Interviewer: What is the target, and where does the binder sit?

Designer: It is an NAD(P)-dependent oxidoreductase from the Terrabacteria group, possibly just one domain. The site spans strands carrying Asp115, Ile119, Arg130, Tyr132 and Arg153, a helix carrying Val159, and loops carrying Ala93 and Phe166. All structures and outcomes here are computed, with nothing measured in a lab.

Interviewer: The target sequence is: MAPGTIGLLHPGEMGAAVGGVLRDRGQRVVWASEGRSAETRKRVEEAGLEDAGSVEELVRRSEVILSVCPPHAALEVAASVAGFEGVFVDANAIAPATAREAEAVIVAGGGVCVDGGIIGPPPRADVTTRLYLSGAEADSIPGLFAESVLDARVLSGEVGTASRSFPAGARPG

The starting 74-residue minibinder is: MTLAEIIIKFFEENGIDVKEHVESDEDVIYLFAYFVIKNGVSDLLKAIDESDLSEEDKEELKQFVKEIIKSQRY

Predicted structure:
């Protein structure tokens, strides 16, 4: 079993920390520096991420892509990897309609989308940071973070369909 | 009741079985925070108001929902 390359898009403070966790576990993690600031480069170099240069090269090299960005950017980020045929993890805790839209983009390109979100501060010793995941192929993700400071968990059943609406006023008492 | 116990009772009233996903109070609290972020806040607050929880427990849970929203990080 050979470890795959993990692509990480738009690494802010949370994304760089998540990438660092994967690096600490021996995973190759790449990012795309095209269009990114010097502050971003410093952050990701300190985390040990390897520069793929462009998103196109990141897509070519990656078996798994993690999107860890501000929620409002999530759909744009998914669109930027059109044609990626691996596992795309949208870890941005976005609204259900947006999550379905992002999934449609990924599926149209031949990939598989895993929905998720991160609760807690950027992962480090002495804090609890949790990545919740659902969807097809979600089971393939927690192993990447096994025994690390990031606690990755797959949700199933009704709780796994995180887009639940609560009915107004109609309860048996 | 503790906050975790209030959350569990709320999930149960709404038919949301979380037992396979929680082993600690921290698990309950983190899972609820995720649930809050993924769902419509106004519908959630209304469901809490209309629950069988005591008035004290309703107010505690609603306050916690508001704290989660204020403290959201990305």
């Amino acid at each position: 079993m050979a470890p795959g390359t993990i692509g990480l898009l738009h690494p802010g403070e949370m994304g760089a920390a998540v990438g660092g966790v994967l690096r600490d576990r021996g995973q190759r993690v790449v990012w795309a520096s095209e269009g990114r600031s010097a502050e971003t480069r410093k952050r990701v170099e300190e985390a040990g991420l390897e520069d793929a240069g462009s998103v196109e090269e990141l897509v070519r090299r990656s078996e798994v892509i993690l999107s860890v960005c501000p929620p409002h950017a999530a759909l744009e980020v998914a669109a930027s990897v059109a044609g990626f045929e691996g596992v795309f993890v949208d870890a941005n805790a976005i609204a259900p309609a947006t999550a379905r839209e992002a999934e449609a983009v990924i599926v149209a390109g031949g990939g598989v989308c895993v929905d998720g979100g991160i609760i807690g501060p950027p992962p480090r010793a002495d804090v609890t940071t949790r990545l919740y995941l659902s969807g097809a192929e979600a089971d393939s993700i927690p192993g990447l973070f096994a025994e690390s400071v990031l606690d990755a968990r797959v949700l199933s059943g009704e709780v796994g369909t995180a887009s639940r609406s609560f009915p107004a006023g109609a309860r048996p008492g | 009741m503790t906050l975790a116990e209030i959350i569990i009772k709320f999930f149960e009233e709404n038919g949301i079985d979380v037992k396979e996903h929680v082993e600690s109070d921290e698990d309950v609290i983190y899972l609820f925070a995720y649930f809050v972020i993924k769902n419509g806040v106004s519908d959630l607050l209304k469901a809490i108001d209309e629950s069988d929880l005591s008035e004290e427990d309703k107010e505690e849970l609603k306050q916690f929902v508001k704290e989660i929203i204020k403290s959201q990080r990305y």

Each step is compared with the parent sequence, the best design so far. Does the binder's Leu31Val swap retain, exceed or fall short of the parent's binding?

Designer: It is predicted to fall short. Leu31, in the binder's second helix, packs against the target's Tyr132, Leu155 and Val159, and its backbone hydrogen-bonds to Tyr132. Valine keeps only the Tyr132 packing, so it is probably too short.

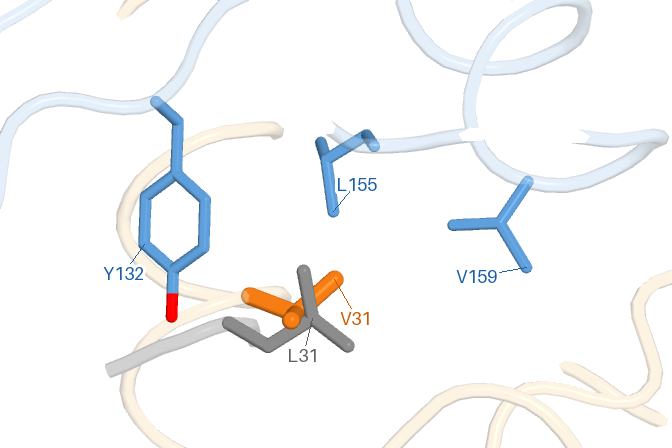
Leu31Val beside Tyr132, Leu155 and Val159, with the old side chain gray, the new one orange and target residues blue. Only one of the repeated predictions is pictured each time, with dashes for its possible hydrogen bonds; the text follows the consensus of the predictions, so the two can differ.

Interviewer: Is Phe10His a downgrade?

Designer: No, essentially a lateral move in the predictions. This first-helix position loses its contact with the target's Phe166, and the binder shifts. New contacts, including a salt bridge from its Glu26 to the target's Arg130, may compensate.

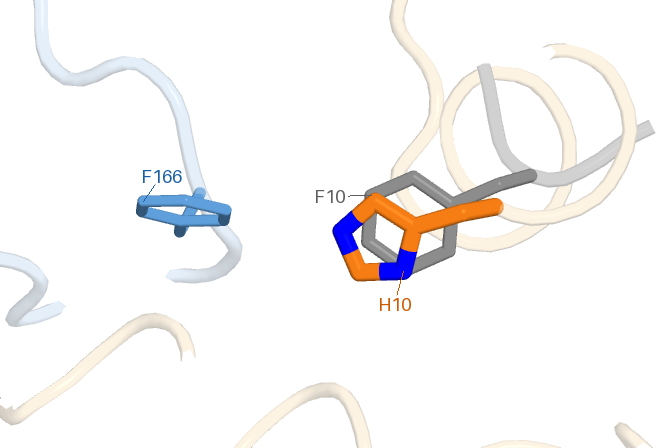
Phe10His with the target's Phe166.

Interviewer: How do you rate Tyr30Phe?

Designer: Most likely beneficial, as modelled. Both rings, on the second helix, pack against the target's Ile119, Thr128, Arg130 and Tyr132. Phenylalanine gives up a hydrogen bond to the Thr128 backbone, so the contacts don't explain the gain. Phe30 enters the parent sequence.

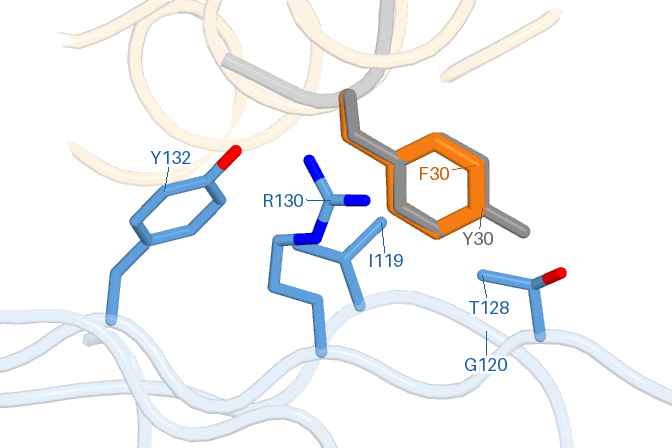
Tyr30Phe with the target's Ile119, Thr128, Arg130 and Tyr132.

Interviewer: Is Tyr34Lys a gain or a loss?

Designer: A large predicted loss. Tyr34, one helical turn along, lies across the target's Ala93, Gly116, Gly117, Ile119, Tyr132 and Leu155. With lysine, no reliable bound arrangement emerges. Glycines leave backbone exposed, which a flat ring presumably covers better than a flexible, charged chain.

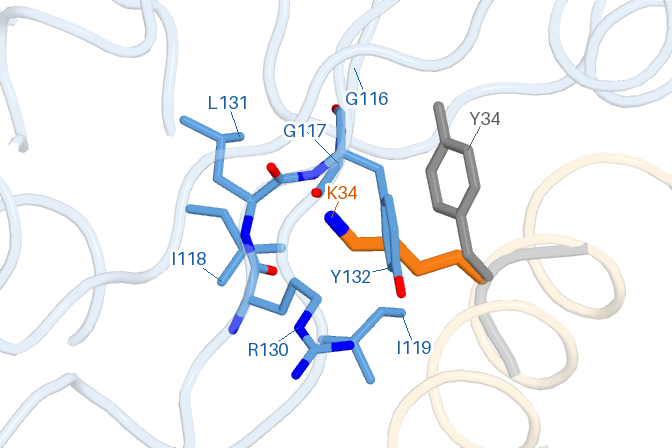
Tyr34Lys laid onto the earlier pose, near the target's Gly116, Gly117, Ile119 and Tyr132.

Interviewer: Does binding rise after Tyr34Gln?

Designer: No, predicted binding falls sharply, and the binder's placement is again uncertain. Glutamine is neutral, so lysine's charge is unlikely to be the whole explanation. Both lack the ring.

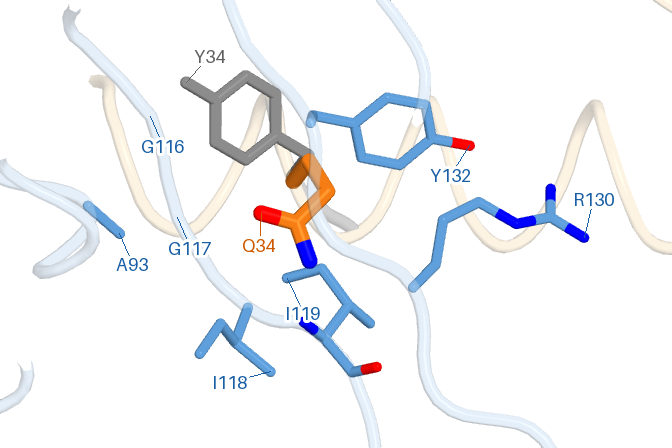
Tyr34Gln laid onto the earlier pose, near the target's Ala93, Gly117, Ile119 and Tyr132.

Interviewer: How does Lys38Met compare with the parent sequence?

Designer: Its computed binding falls short. Lys38, late in the second helix, forms a salt bridge with the target's Asp115, hydrogen-bonds to the Ile94 backbone and packs against Ala93 and Ile94. Methionine has similar reach but can make neither polar bond, and only grazes the surface.

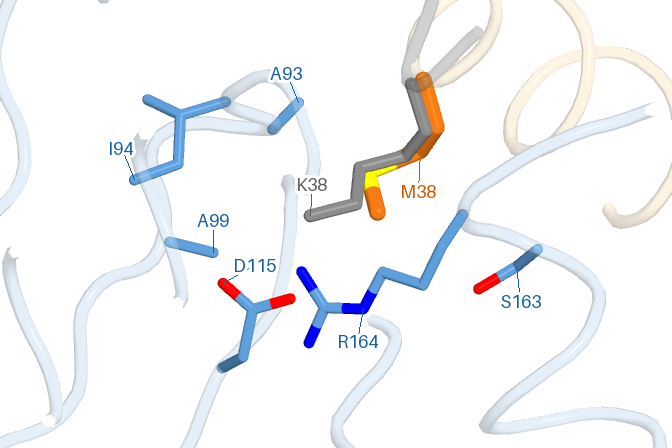
Lys38Met with the target's Ala93, Ile94 and Asp115.

Interviewer: Should Ile37His count as a downgrade?

Designer: No, a predicted upgrade. This second-helix position trades contact with the target's Ala93 for Ile119. The binder's Glu26 also gains a salt bridge to Arg130, and its Phe35 reaches Val159, so the benefit may come from better overall seating. His37 joins Phe30 in the parent sequence.

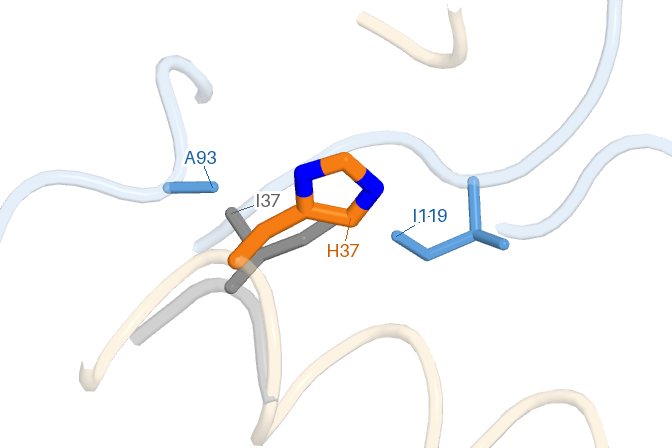
Ile37His with the target's Ala93 and Ile119.

Interviewer: What is your rating of Glu26Asp?

Designer: Most likely neutral, by the prediction. Aspartate, early in the second helix, keeps the charge but is a carbon shorter and only brushes the target's Arg130. That salt bridge seems dispensable, perhaps because the binder's Asp27 also pairs with Arg130. Glu26 stays.

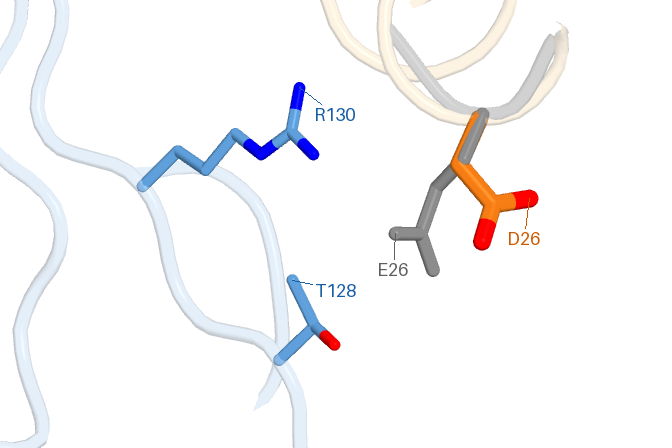
Glu26Asp with the target's Thr128 and Arg130.

Interviewer: Gain or loss for Tyr34Asp?

Designer: A heavy predicted loss, with no dependable placement on the target. A short, charged side chain probably cannot cover the largely nonpolar surface from Ala93 to Leu155 as tyrosine does.

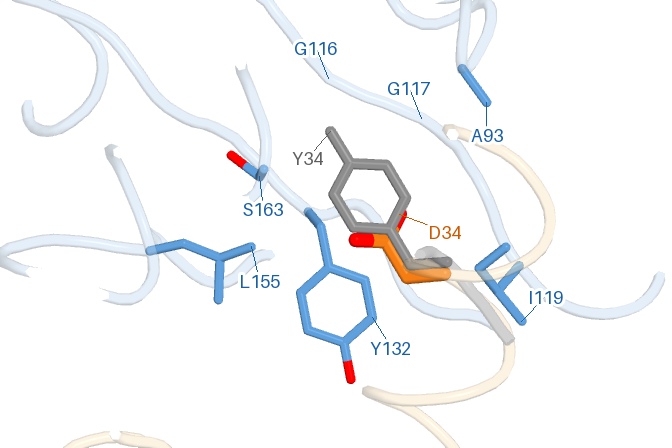
Tyr34Asp laid onto the earlier pose, near the target's Ala93, Ile119, Tyr132 and Leu155.

Interviewer: With His37 now present, does binding rise after Lys38Met?

Designer: No, it is predicted to fall steeply, and this time no convincing complex forms. Again, losing the bonds to the target's Asp115 and Ile94 is the likely cause, though the contacts don't show why the penalty grows.

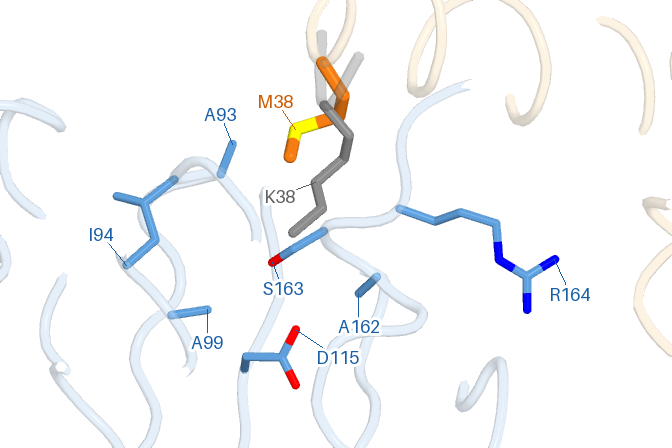
Lys38Met with the target's Ala93, Ile94, Asp115 and Ala162.

Interviewer: Does Ala33Val match the parent sequence, exceed it or fall short?

Designer: It falls short in the model. Alanine, midway along the second helix, just skims the target's Ile119. Valine packs against it, but the binder's His37 loses Ile119 and its Glu26 loses the Arg130 salt bridge. The added bulk may nudge the helix out of place.

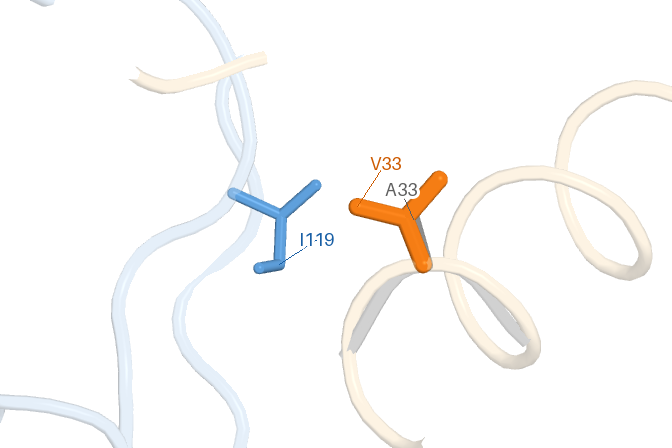
Ala33Val with the target's Ile119.

Interviewer: Is the reversal Phe30Tyr a downgrade?

Designer: No, a predicted sideways move. The hydrogen bond to the target's Thr128 backbone returns, while the binder's Glu26 loses its salt bridge. Phe30 stays, but its earlier advantage is not evident alongside His37.

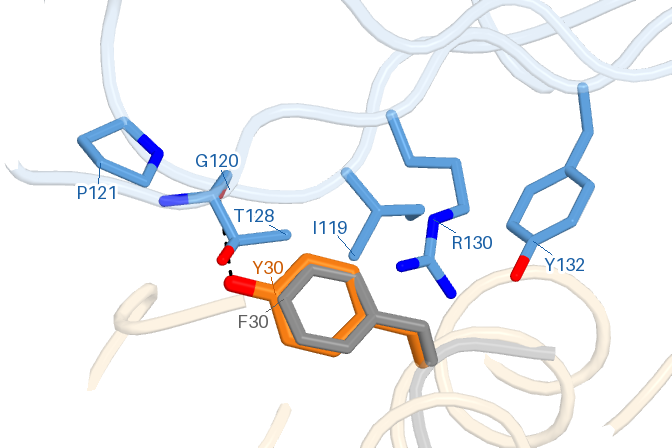
Phe30Tyr with the target's Ile119, Thr128, Arg130 and Tyr132.

Interviewer: How would you rate Leu31Ala?

Designer: Most likely harmful to modelled binding. Alanine loses leucine's packing on the target's Leu155 and its backbone hydrogen bond, and makes only glancing contact with Tyr132 and Val159. As with valine, too little reach is the probable reason.

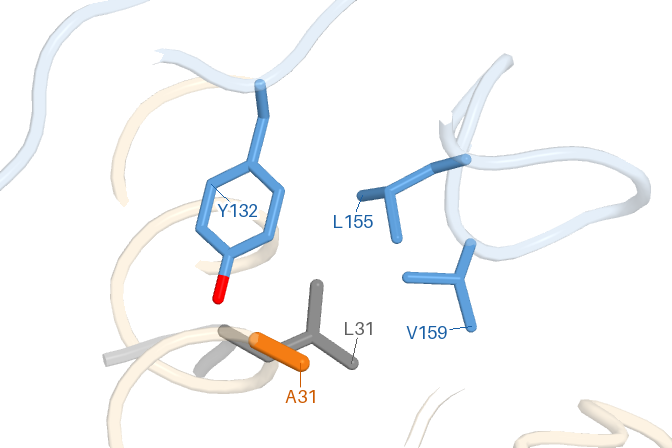
Leu31Ala with the target's Tyr132, Leu155 and Val159.

Interviewer: Is Phe35Ile a gain or a loss?

Designer: Seemingly neither; a predicted wash. Isoleucine, on the second helix, loses the target's Val159 but keeps Ala162, Ser163 and Phe166. Nonpolar bulk appears to suffice without a ring. Phe35 stays.

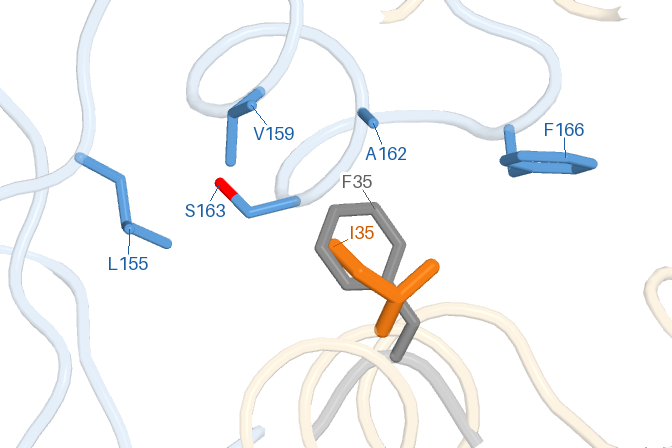
Phe35Ile with the target's Val159, Ala162, Ser163 and Phe166.

Interviewer: Does binding rise with Lys38Arg?

Designer: No, predicted binding stays flat. Arginine preserves the salt bridge to the target's Asp115, the hydrogen bond to Ile94 and the packing on Ala93. Set against methionine, this suggests that a positively charged hydrogen-bond donor is what matters. Lys38 stays.

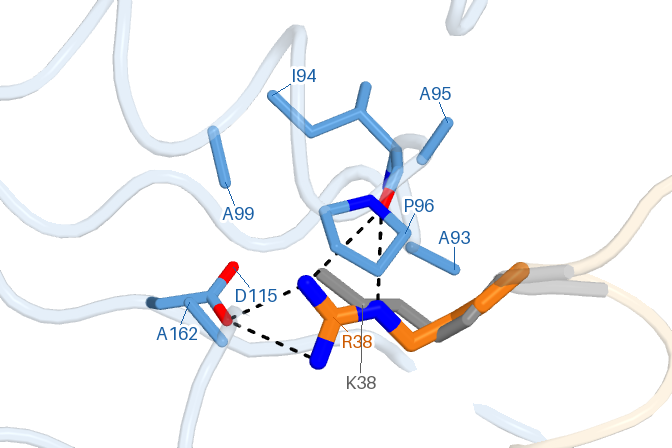
Lys38Arg with the target's Ala93, Ile94 and Asp115.

Interviewer: Where does Asn14Met stand against the parent sequence?

Designer: It is expected to retain its binding. Both side chains, on the first helix, rest against the target's Phe166. The binder's Ala47 also reaches that ring in the variant, without clear benefit, so Asn14 stays.

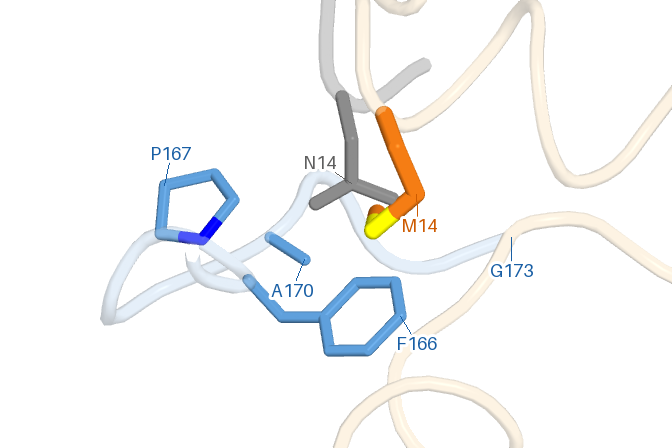
Asn14Met with the target's Phe166 and Pro167.

Interviewer: Which design is best overall?

Designer: Tyr30Phe/Ile37His, which is predicted to bind far better than the start, with a confidently modelled interface.

Its sequence is: MTLAEIIIKFFEENGIDVKEHVESDEDVIFLFAYFVHKNGVSDLLKAIDESDLSEEDKEELKQFVKEIIKSQRY

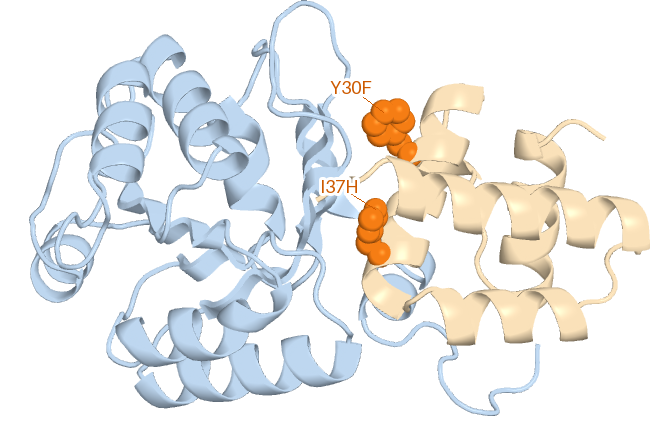
The final complex, with the target pale blue, the binder pale orange and the side chains of Tyr30Phe/Ile37His as orange spheres.

Interviewer: What does this target want from a binder?

Designer: The predictions favor an interface carried by the binder's second helix: Tyr34 spread over the target's Gly116, Gly117 and Ile119, Leu31 reaching Tyr132 and Leu155, and lysine or arginine at 38 pairing with Asp115. They prefer histidine to isoleucine at 37 and a small alanine at 33. Position 30 takes either ring, with phenylalanine ahead in only one background.

There is latitude at the binder's 10, 14 and 35, around the target's Phe166, and either acidic residue serves at 26. The predictions advise against replacing the ring at 34 with a polar or charged chain, removing the charge at 38, shortening 31 or adding bulk at 33.